The target was a cupin type-2 domain-containing protein from the Cyanobacteriota/Melainabacteria group: MKRNVNYLLIAALCWTGLAAGAAAEPASVAAQRAAGPSAHQISQQIEYQAERPAKKVLFATPHYELILFAFDKGQNLPEHTEPFAAYVQLLEGEGILTLAGREIPLKAGEGFSLPADIPHGIKAPGRFKMLLLKQAGGH

The starting design was a helical minibinder of 63 residues: SLEEEVKEQEFTPKQLAGVKKYFKNDPELYQELLKTAGLDVDSMSEEERYKVALAQYIREMMR

Folding the sequences together gives this model.
């Protein structure tokens, strides 16, 4: 009872504490998802807005910009030109790039290299979010 | 079909100018796109060849 009961009680508490410490194993799936960034969490960094497409610069250097966009339904952009190529990647939803009047439908996970000088635009038949990698400024 | 897509497309002057500028700056890409399109491009006008090259560019980028 004395020493042996104390060791059994301590061992039982240590085992119960290890089972509760198994609850202290890697954070729960929900906690890990809340704490760890992922590709779909990048899309959560921007919200759709009513007046015009939302834009957020995620990362910028003197040489390039990484920009997040959210297009709500009907938030089209007419074709325009840029002097340098850019890369677009759809993050969620489905959208349409236009390139000299040709329609290029993209869905989440798909990307497209926009060439320099050729007019391009956006059609948003439904809402979507995309990532843009472009050359920065007047360099 | 690619041939139908080319026939149905009309460039605005700004669109044609941009497509011309792009492919004139990369003539190797232009010729490769025309070659891989699988059409009789030698019988086409210059503007029709630019439409073929753009259509083929888009197809290659969607692969």
């Amino acid at each position: 009872m004395k020493r042996n009961v104390n060791y059994l009680l301590i061992a039982a508490l240590c085992w119960t504490g290890l089972a509760a410490g198994a609850a202290a194993e890697p954070a729960s799936v929900a906690a890990q998802r809340a704490a760890g960034p992922s590709a779909h969490q990048i899309s959560q960094q921007i919200e759709y807005q009513a007046e015009r497409p939302a834009k957020k610069v995620l990362f910028a250097t003197p040489h390039y910009e990484l920009i997040l966009f959210a297009f709500d339904k009907g938030q089209n952009l007419p074709e325009h030109t840029e002097p340098f190529a850019a890369y677009v990647q759809l993050l969620e939803g489905e959208g349409i790039l236009t390139l000299a009047g040709r329609e290029i439908p993209l869905k989440a996970g798909e990307g497209f290299s926009l060439p320099a000088d050729i007019p391009h635009g956006i059609k948003a038949p439904g809402r979507f979010k995309m990532l843009l990698l472009k050359q920065a400024g007047g360099h | 079909s690619l041939e139908e897509e080319v026939k149905e497309q009309e460039f605005t002057p700004k669109q044609l100018a941009g497509v011309k500028k792009y492919f004139k700056n990369d003539p190797e890409l232009y010729q490769e796109l025309l070659k891989t399109a699988g059409l009789d491009v030698d019988s086409m006008s210059e503007e029709e060849r630019y439409k073929v090259a753009l259509a083929q560019y888009i197809r290659e980028m969607m692969r």

The site combined target strands, bearing Leu99, Arg102, Ile104 and Phe112, with loops bearing Glu79, Ala100 and Pro115 to Pro119. The binder laid its fourth helix on the strands and its second against the loops, while its first reached Arg102. All structures and changes in binding described here were computed rather than measured. Each variant was made from the best design so far, the incumbent, and compared with it.

E5K made the binder bind far worse in the prediction. Glu5, in the first helix, had formed a salt bridge with target Arg102. Lysine put like charges together, which may explain why the variant could not be placed reliably.

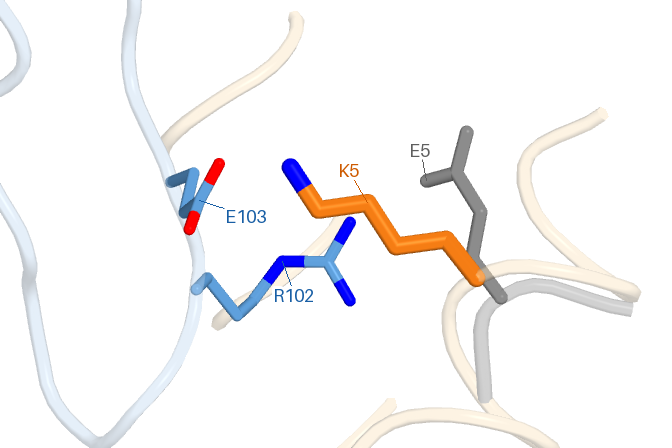
E5K overlaid on the earlier pose near target Arg102 and Glu103, with the old side chain gray, the new one orange and target residues blue. The close-ups each come from a single predicted structure, whose polar contacts are dashed; the text goes by what most predictions agree on, which may be fewer bonds.

As a result of Q15W, predicted affinity was lost. Gln15, in the second helix, had hydrogen-bonded to target Glu79 and rested against Ala100. No dependable pose emerged, perhaps because the bulky indole could not reproduce that polar contact.

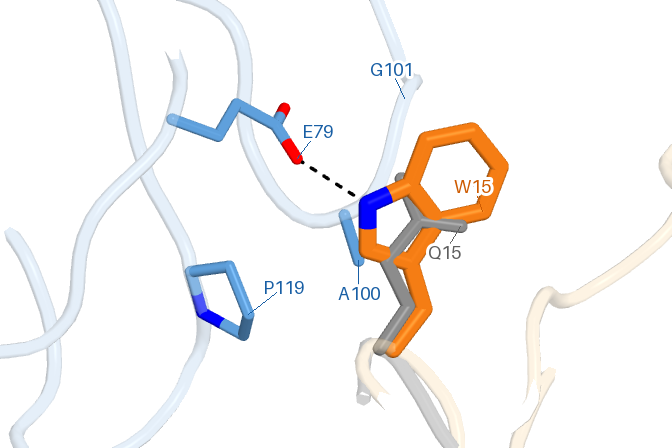
Q15W beside target Glu79, Ala100 and Pro119.

With F11V+K21Y, modelled binding came out much weaker than for the incumbent. The binder's loop residue Phe11 had covered target Ala100, and Lys21 in the second helix had paired with Asp117. Hydrophobic bulk and a complementary charge were removed together, so the uncertain pose could be blamed on neither alone.

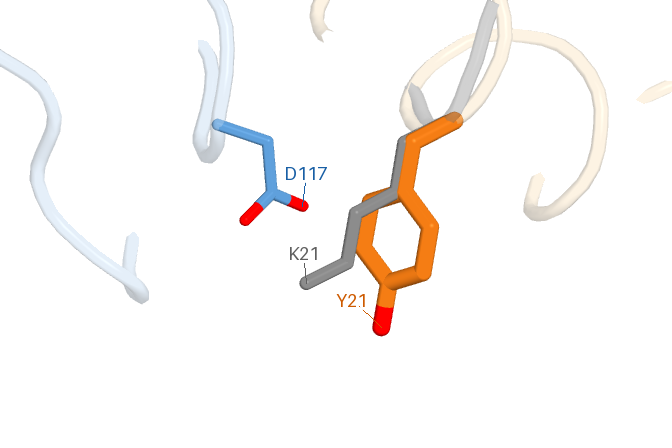
K21Y overlaid on the earlier pose near target Asp117.

G18L+K21Y was predicted to make binding far worse. Gly18, in the second helix, had only grazed target Asp117, Ile118 and Pro119. Leucine may have crowded this loop, but the Lys21 salt bridge was also removed, and there was no trustworthy pose to separate the effects.

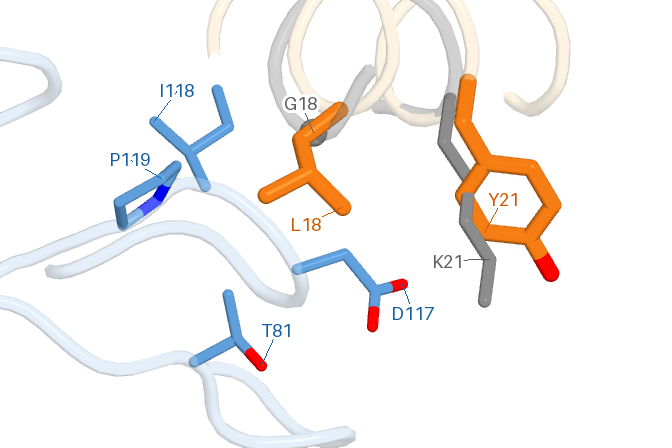
G18L+K21Y beside target Thr81, Asp117, Ile118 and Pro119.

G18V+A55L brought a loss of computed affinity. Both edits enlarged small binder residues that had scarcely met the target, Gly18 near Ile118 and Ala55, in the fourth helix, near Arg102. Crowding at either was plausible, although the variant's placement remained unresolved.

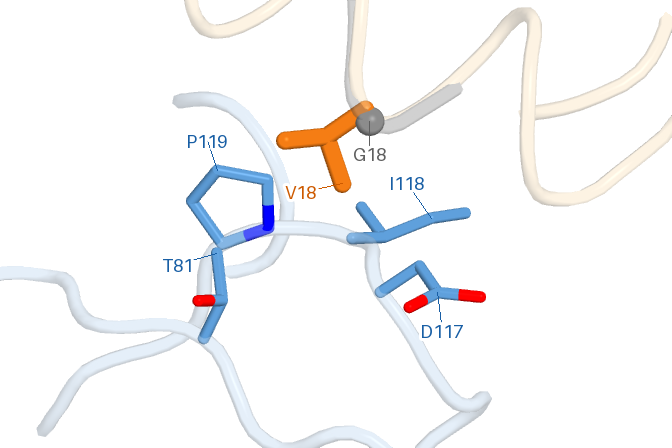
G18V overlaid on the earlier pose near target Asp117, Ile118 and Pro119.

With K14P+Y22R, predicted binding came out much stronger, and the variant became the incumbent. In the second helix, Lys14 had brushed target Glu79, Thr81 and Pro119, whereas proline brushed only Pro119. Arg22 lay against Pro115, Ala116 and Ile118, as tyrosine had. Elsewhere, binder Ile58 lost contact with target Phe112, and Met62 with Leu106. The contacts did not explain the gain. Proline may have steadied the start of the helix, or arginine may have suited the nearby acidic Asp117, but neither edit was made alone.

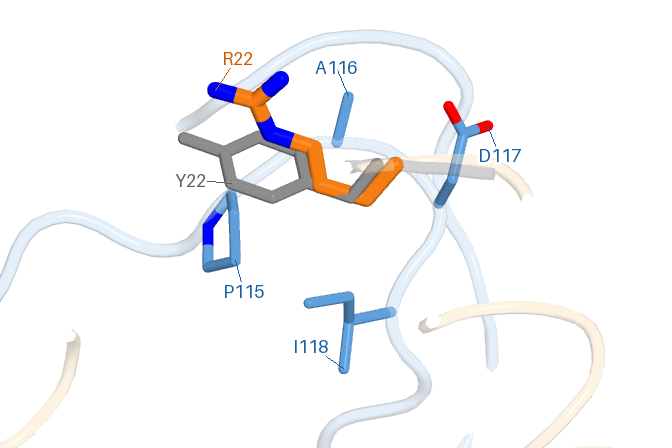
Y22R beside target Pro115, Ala116, Asp117 and Ile118.

K21R+L54A made the modelled binding far worse. Arg21 preserved the salt bridge to target Asp117, but alanine gave up the packing of Leu54, in the fourth helix, against Leu99 and Arg102. Binder Gln9, Phe11 and Val19 also lost contacts, and new ones from Asn25, Tyr57 and Met61 did not compensate. The missing leucine seemed the likelier cause, though it was not isolated.

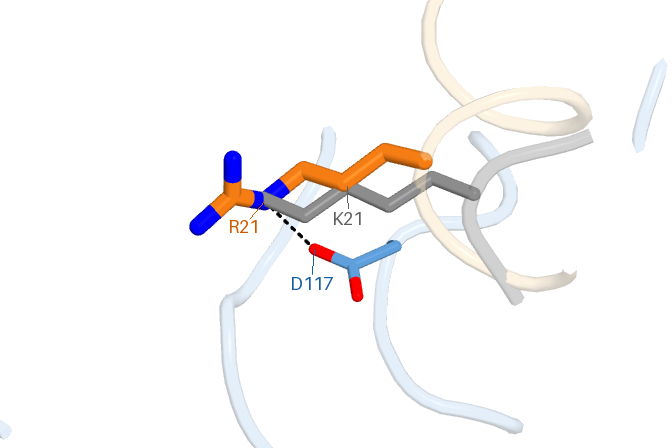
K21R beside target Asp117.

As a result of Q15W+R22F, much predicted affinity was lost. The edits replaced the binder's hydrogen-bond partner for target Glu79 and its arginine against Pro115, Ala116 and Ile118, leaving no convincing pose. Q15W had already been unfavorable alone, so the share due to phenylalanine was unclear.

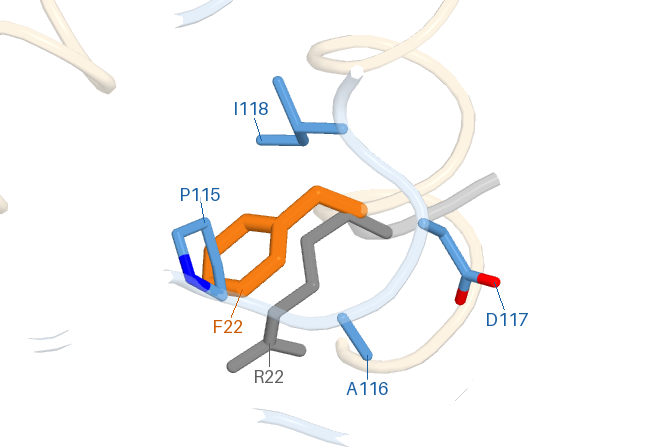
R22F overlaid on the earlier pose near target Pro115, Ala116 and Ile118.

With G18K, computed binding came out far weaker. Lysine might have paired with target Asp117, which glycine had merely skimmed, yet no reliable complex emerged. This single edit suggested that the binder's helix passed too close to the loop to admit a long side chain.

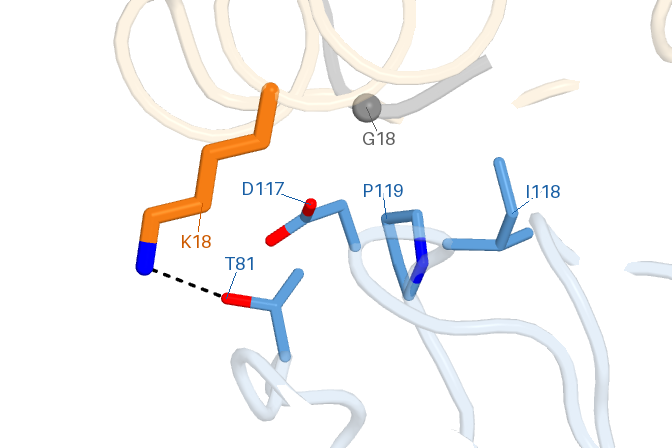
G18K beside target Thr81, Asp117, Ile118 and Pro119.

E5S was predicted to make the design bind far worse. In the incumbent, Glu5 both leaned on target Arg102 and formed a salt bridge with it. Serine, probably too short to reach, held no steady contact. The pose shifted, and binder Phe11, Val19 and Leu54 came away from target Ala100, Ile118 and Leu99, respectively.

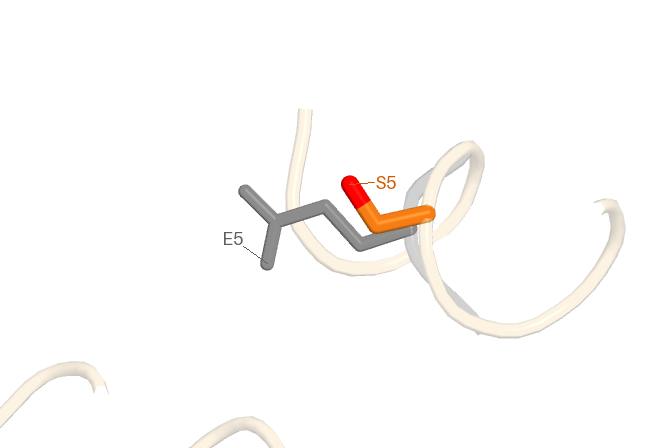
E5S, with the old binder overlaid on the new pose.

Q15A caused a large loss of expected affinity. Alanine still touched target Ala100 but could not hydrogen-bond to Glu79. Binder Phe11 also left Ala100 and Tyr57 left Leu99, although Ile58 regained Phe112. Taken with the tryptophan result, this suggested that position 15 needed a polar group of suitable reach.

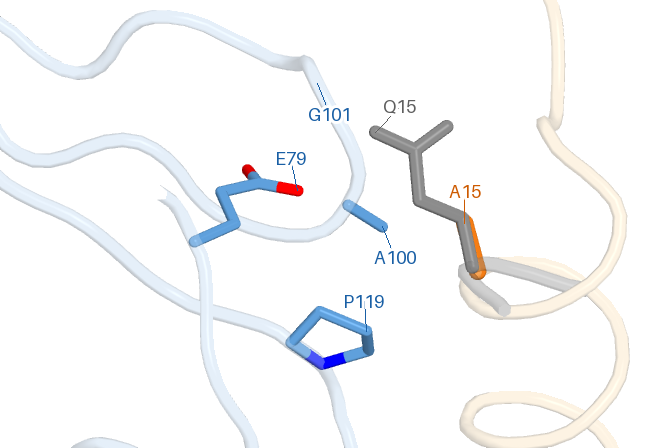
Q15A beside target Glu79, Ala100 and Pro119.

With F11R+P14T, modelled binding came out much weaker. A charged side chain replaced the ring on target Ala100, and threonine replaced the proline near Pro119. Poorer packing or a looser helix start could have contributed, but the pose was too uncertain to tell.

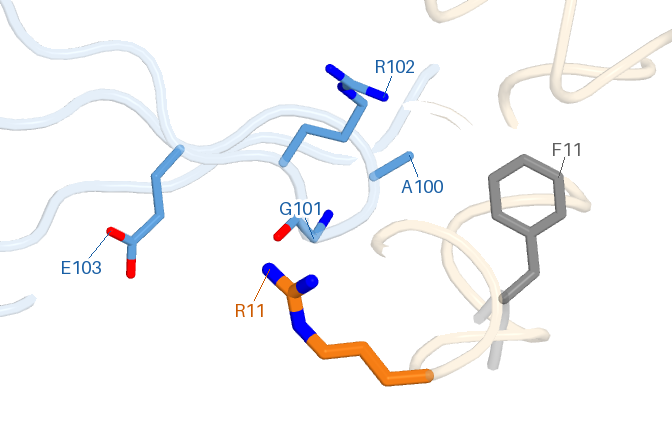
F11R overlaid on the earlier pose near target Ala100, Gly101 and Arg102.

G18P made predicted binding far worse. The light contact of glycine with target Asp117, Ile118 and Pro119 gave way to an unresolved pose. Proline can distort a helix, but every replacement tried here had accompanied a loss, so limited room was the simplest shared explanation.

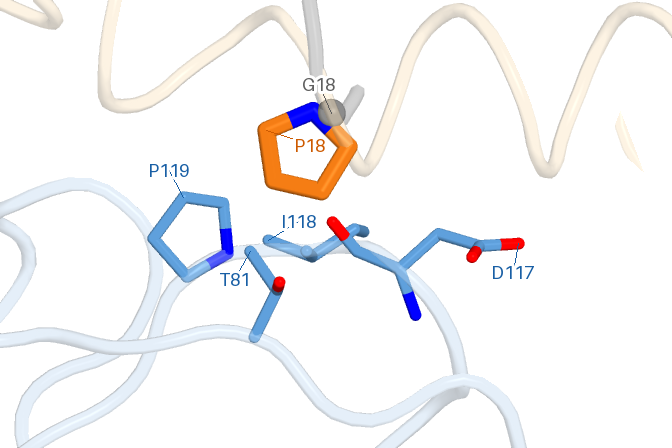
G18P overlaid on the earlier pose near target Asp117, Ile118 and Pro119.

As a result of V19I+R22M, computed affinity fell sharply. Val19 and Arg22, a turn apart in the binder's second helix, had both pressed on target Ile118. Added bulk at one or lost charge at the other may have disturbed that fit, and no dependable placement was found.

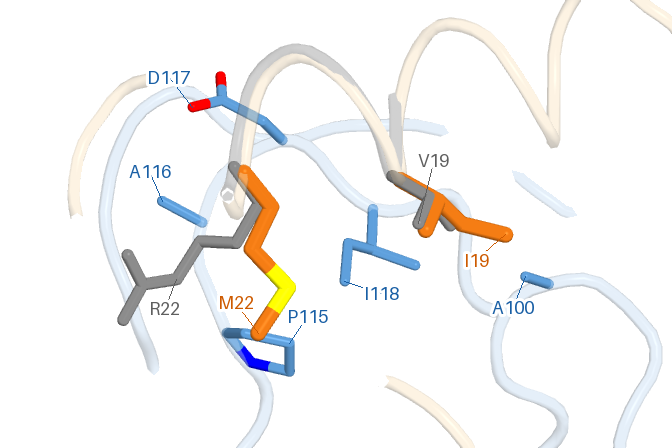
V19I+R22M overlaid on the earlier pose near target Ala100, Pro115 and Ile118.

With M62R, predicted binding came out stronger, and the edit was carried forward. Met62, in the binder's terminal loop, had rested on target Ile104. Arginine kept that contact, reached Phe112 and hydrogen-bonded to the backbone of Pro105, while binder Arg63 gained a main-chain hydrogen bond with target Gly111. The long aliphatic stem apparently stood in for methionine while the tip added a polar attachment.

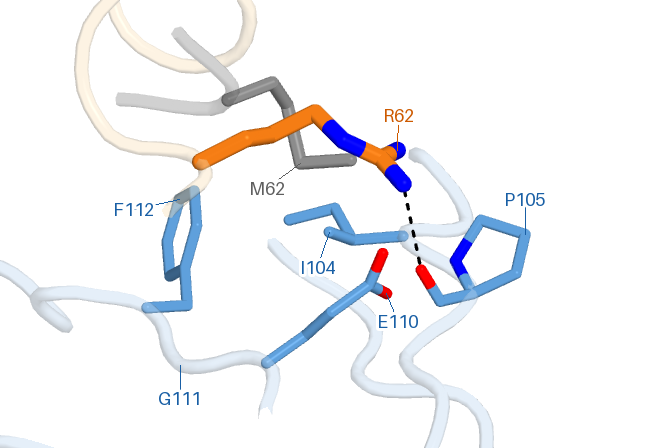
M62R beside target Ile104, Pro105, Gly111 and Phe112.

M61Q made the design bind better in the model and joined the incumbent. Like methionine, Gln61 in the fourth helix lay against target Phe112 and Ser113, but its amide also hydrogen-bonded to the Ser113 backbone. That bond to a strand may have outweighed the loss of the binder's contacts from Arg62 to Phe112 and from Arg63 to Gly111.

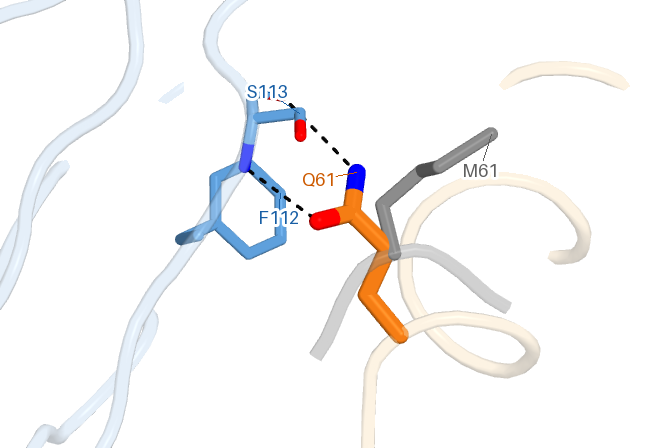
M61Q beside target Phe112 and Ser113.

As a result of R22L, predicted affinity was lost. Leucine retained target Pro115 and Ile118 but no longer reached Ala116, and a new contact from binder Gln15 to Pro119 did not make up the difference. The length or charge of arginine therefore seemed to offer more than hydrophobic packing alone.

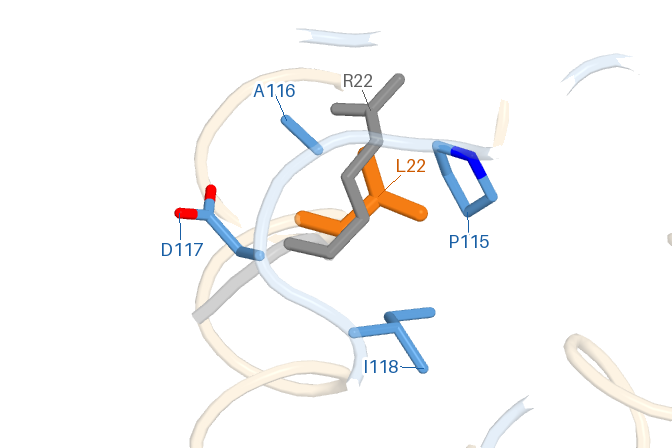
R22L beside target Pro115, Ala116, Asp117 and Ile118.

With E5N, computed binding came out about equal, and the incumbent was retained. Asparagine stayed against target Arg102 without the salt bridge, while binder Leu54 lost its contact with that residue. A negative charge thus appeared dispensable in this background. Since serine and lysine had fared badly in earlier designs, what probably mattered was reaching Arg102 without repelling it.

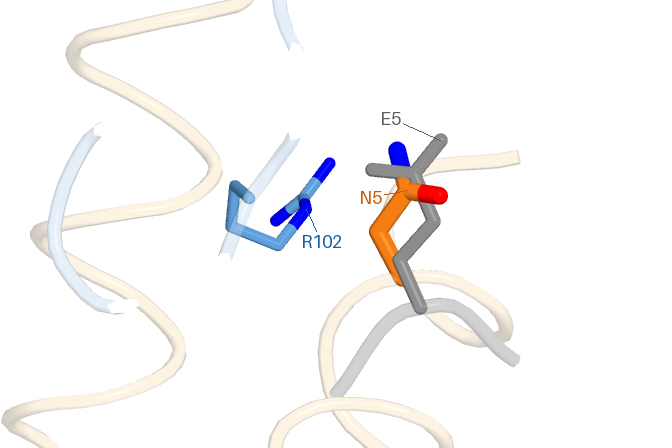
E5N beside target Arg102.

The best design, predicted to bind far better than the start and with a confidently modelled interface, carried K14P+Y22R+M61Q+M62R: SLEEEVKEQEFTPPQLAGVKKRFKNDPELYQELLKTAGLDVDSMSEEERYKVALAQYIREQRR

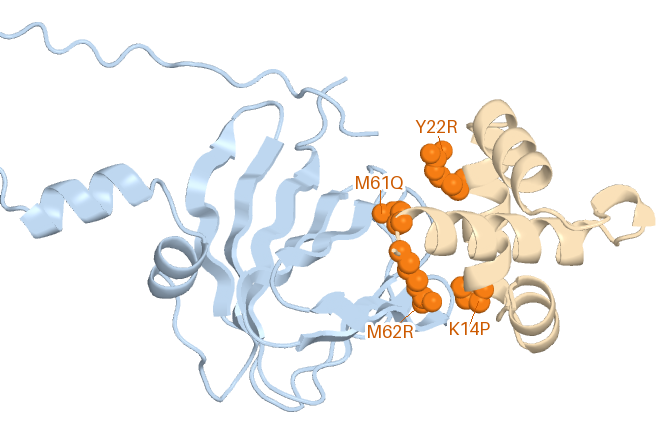
The final complex, with the target pale blue, the binder pale orange and side chains that differ from the start as orange spheres.

The predictions favored a hydrophobic face on the binder's fourth helix, with Leu54, Tyr57 and Ile58 covering the target strands around Leu99, Ile104 and Phe112. Beside it they favored side chains able both to pack and to hydrogen-bond to target backbone, as Tyr57 and Gln61 did at Ser113. Arginine was also preferred at position 62, although it was not among the main contacts of the final model.

Against the target loops, the favored binder kept Gln9 and Phe11 at Ala100, Gln15 bonded to Glu79, Val19 on Ile118, a positive Lys21 at Asp117 and a long Arg22 across Pro115, Ala116 and Ile118, the last introduced together with Pro14. Position 5 called for a polar side chain that reached target Arg102, either glutamate or asparagine. The clearest choices to avoid were lysine or serine at binder position 5, alanine or tryptophan at 15, leucine at 22 and replacement of Gly18. Changes at 11, 19, 21 and 54 also accompanied predicted losses, but were tested only alongside other edits.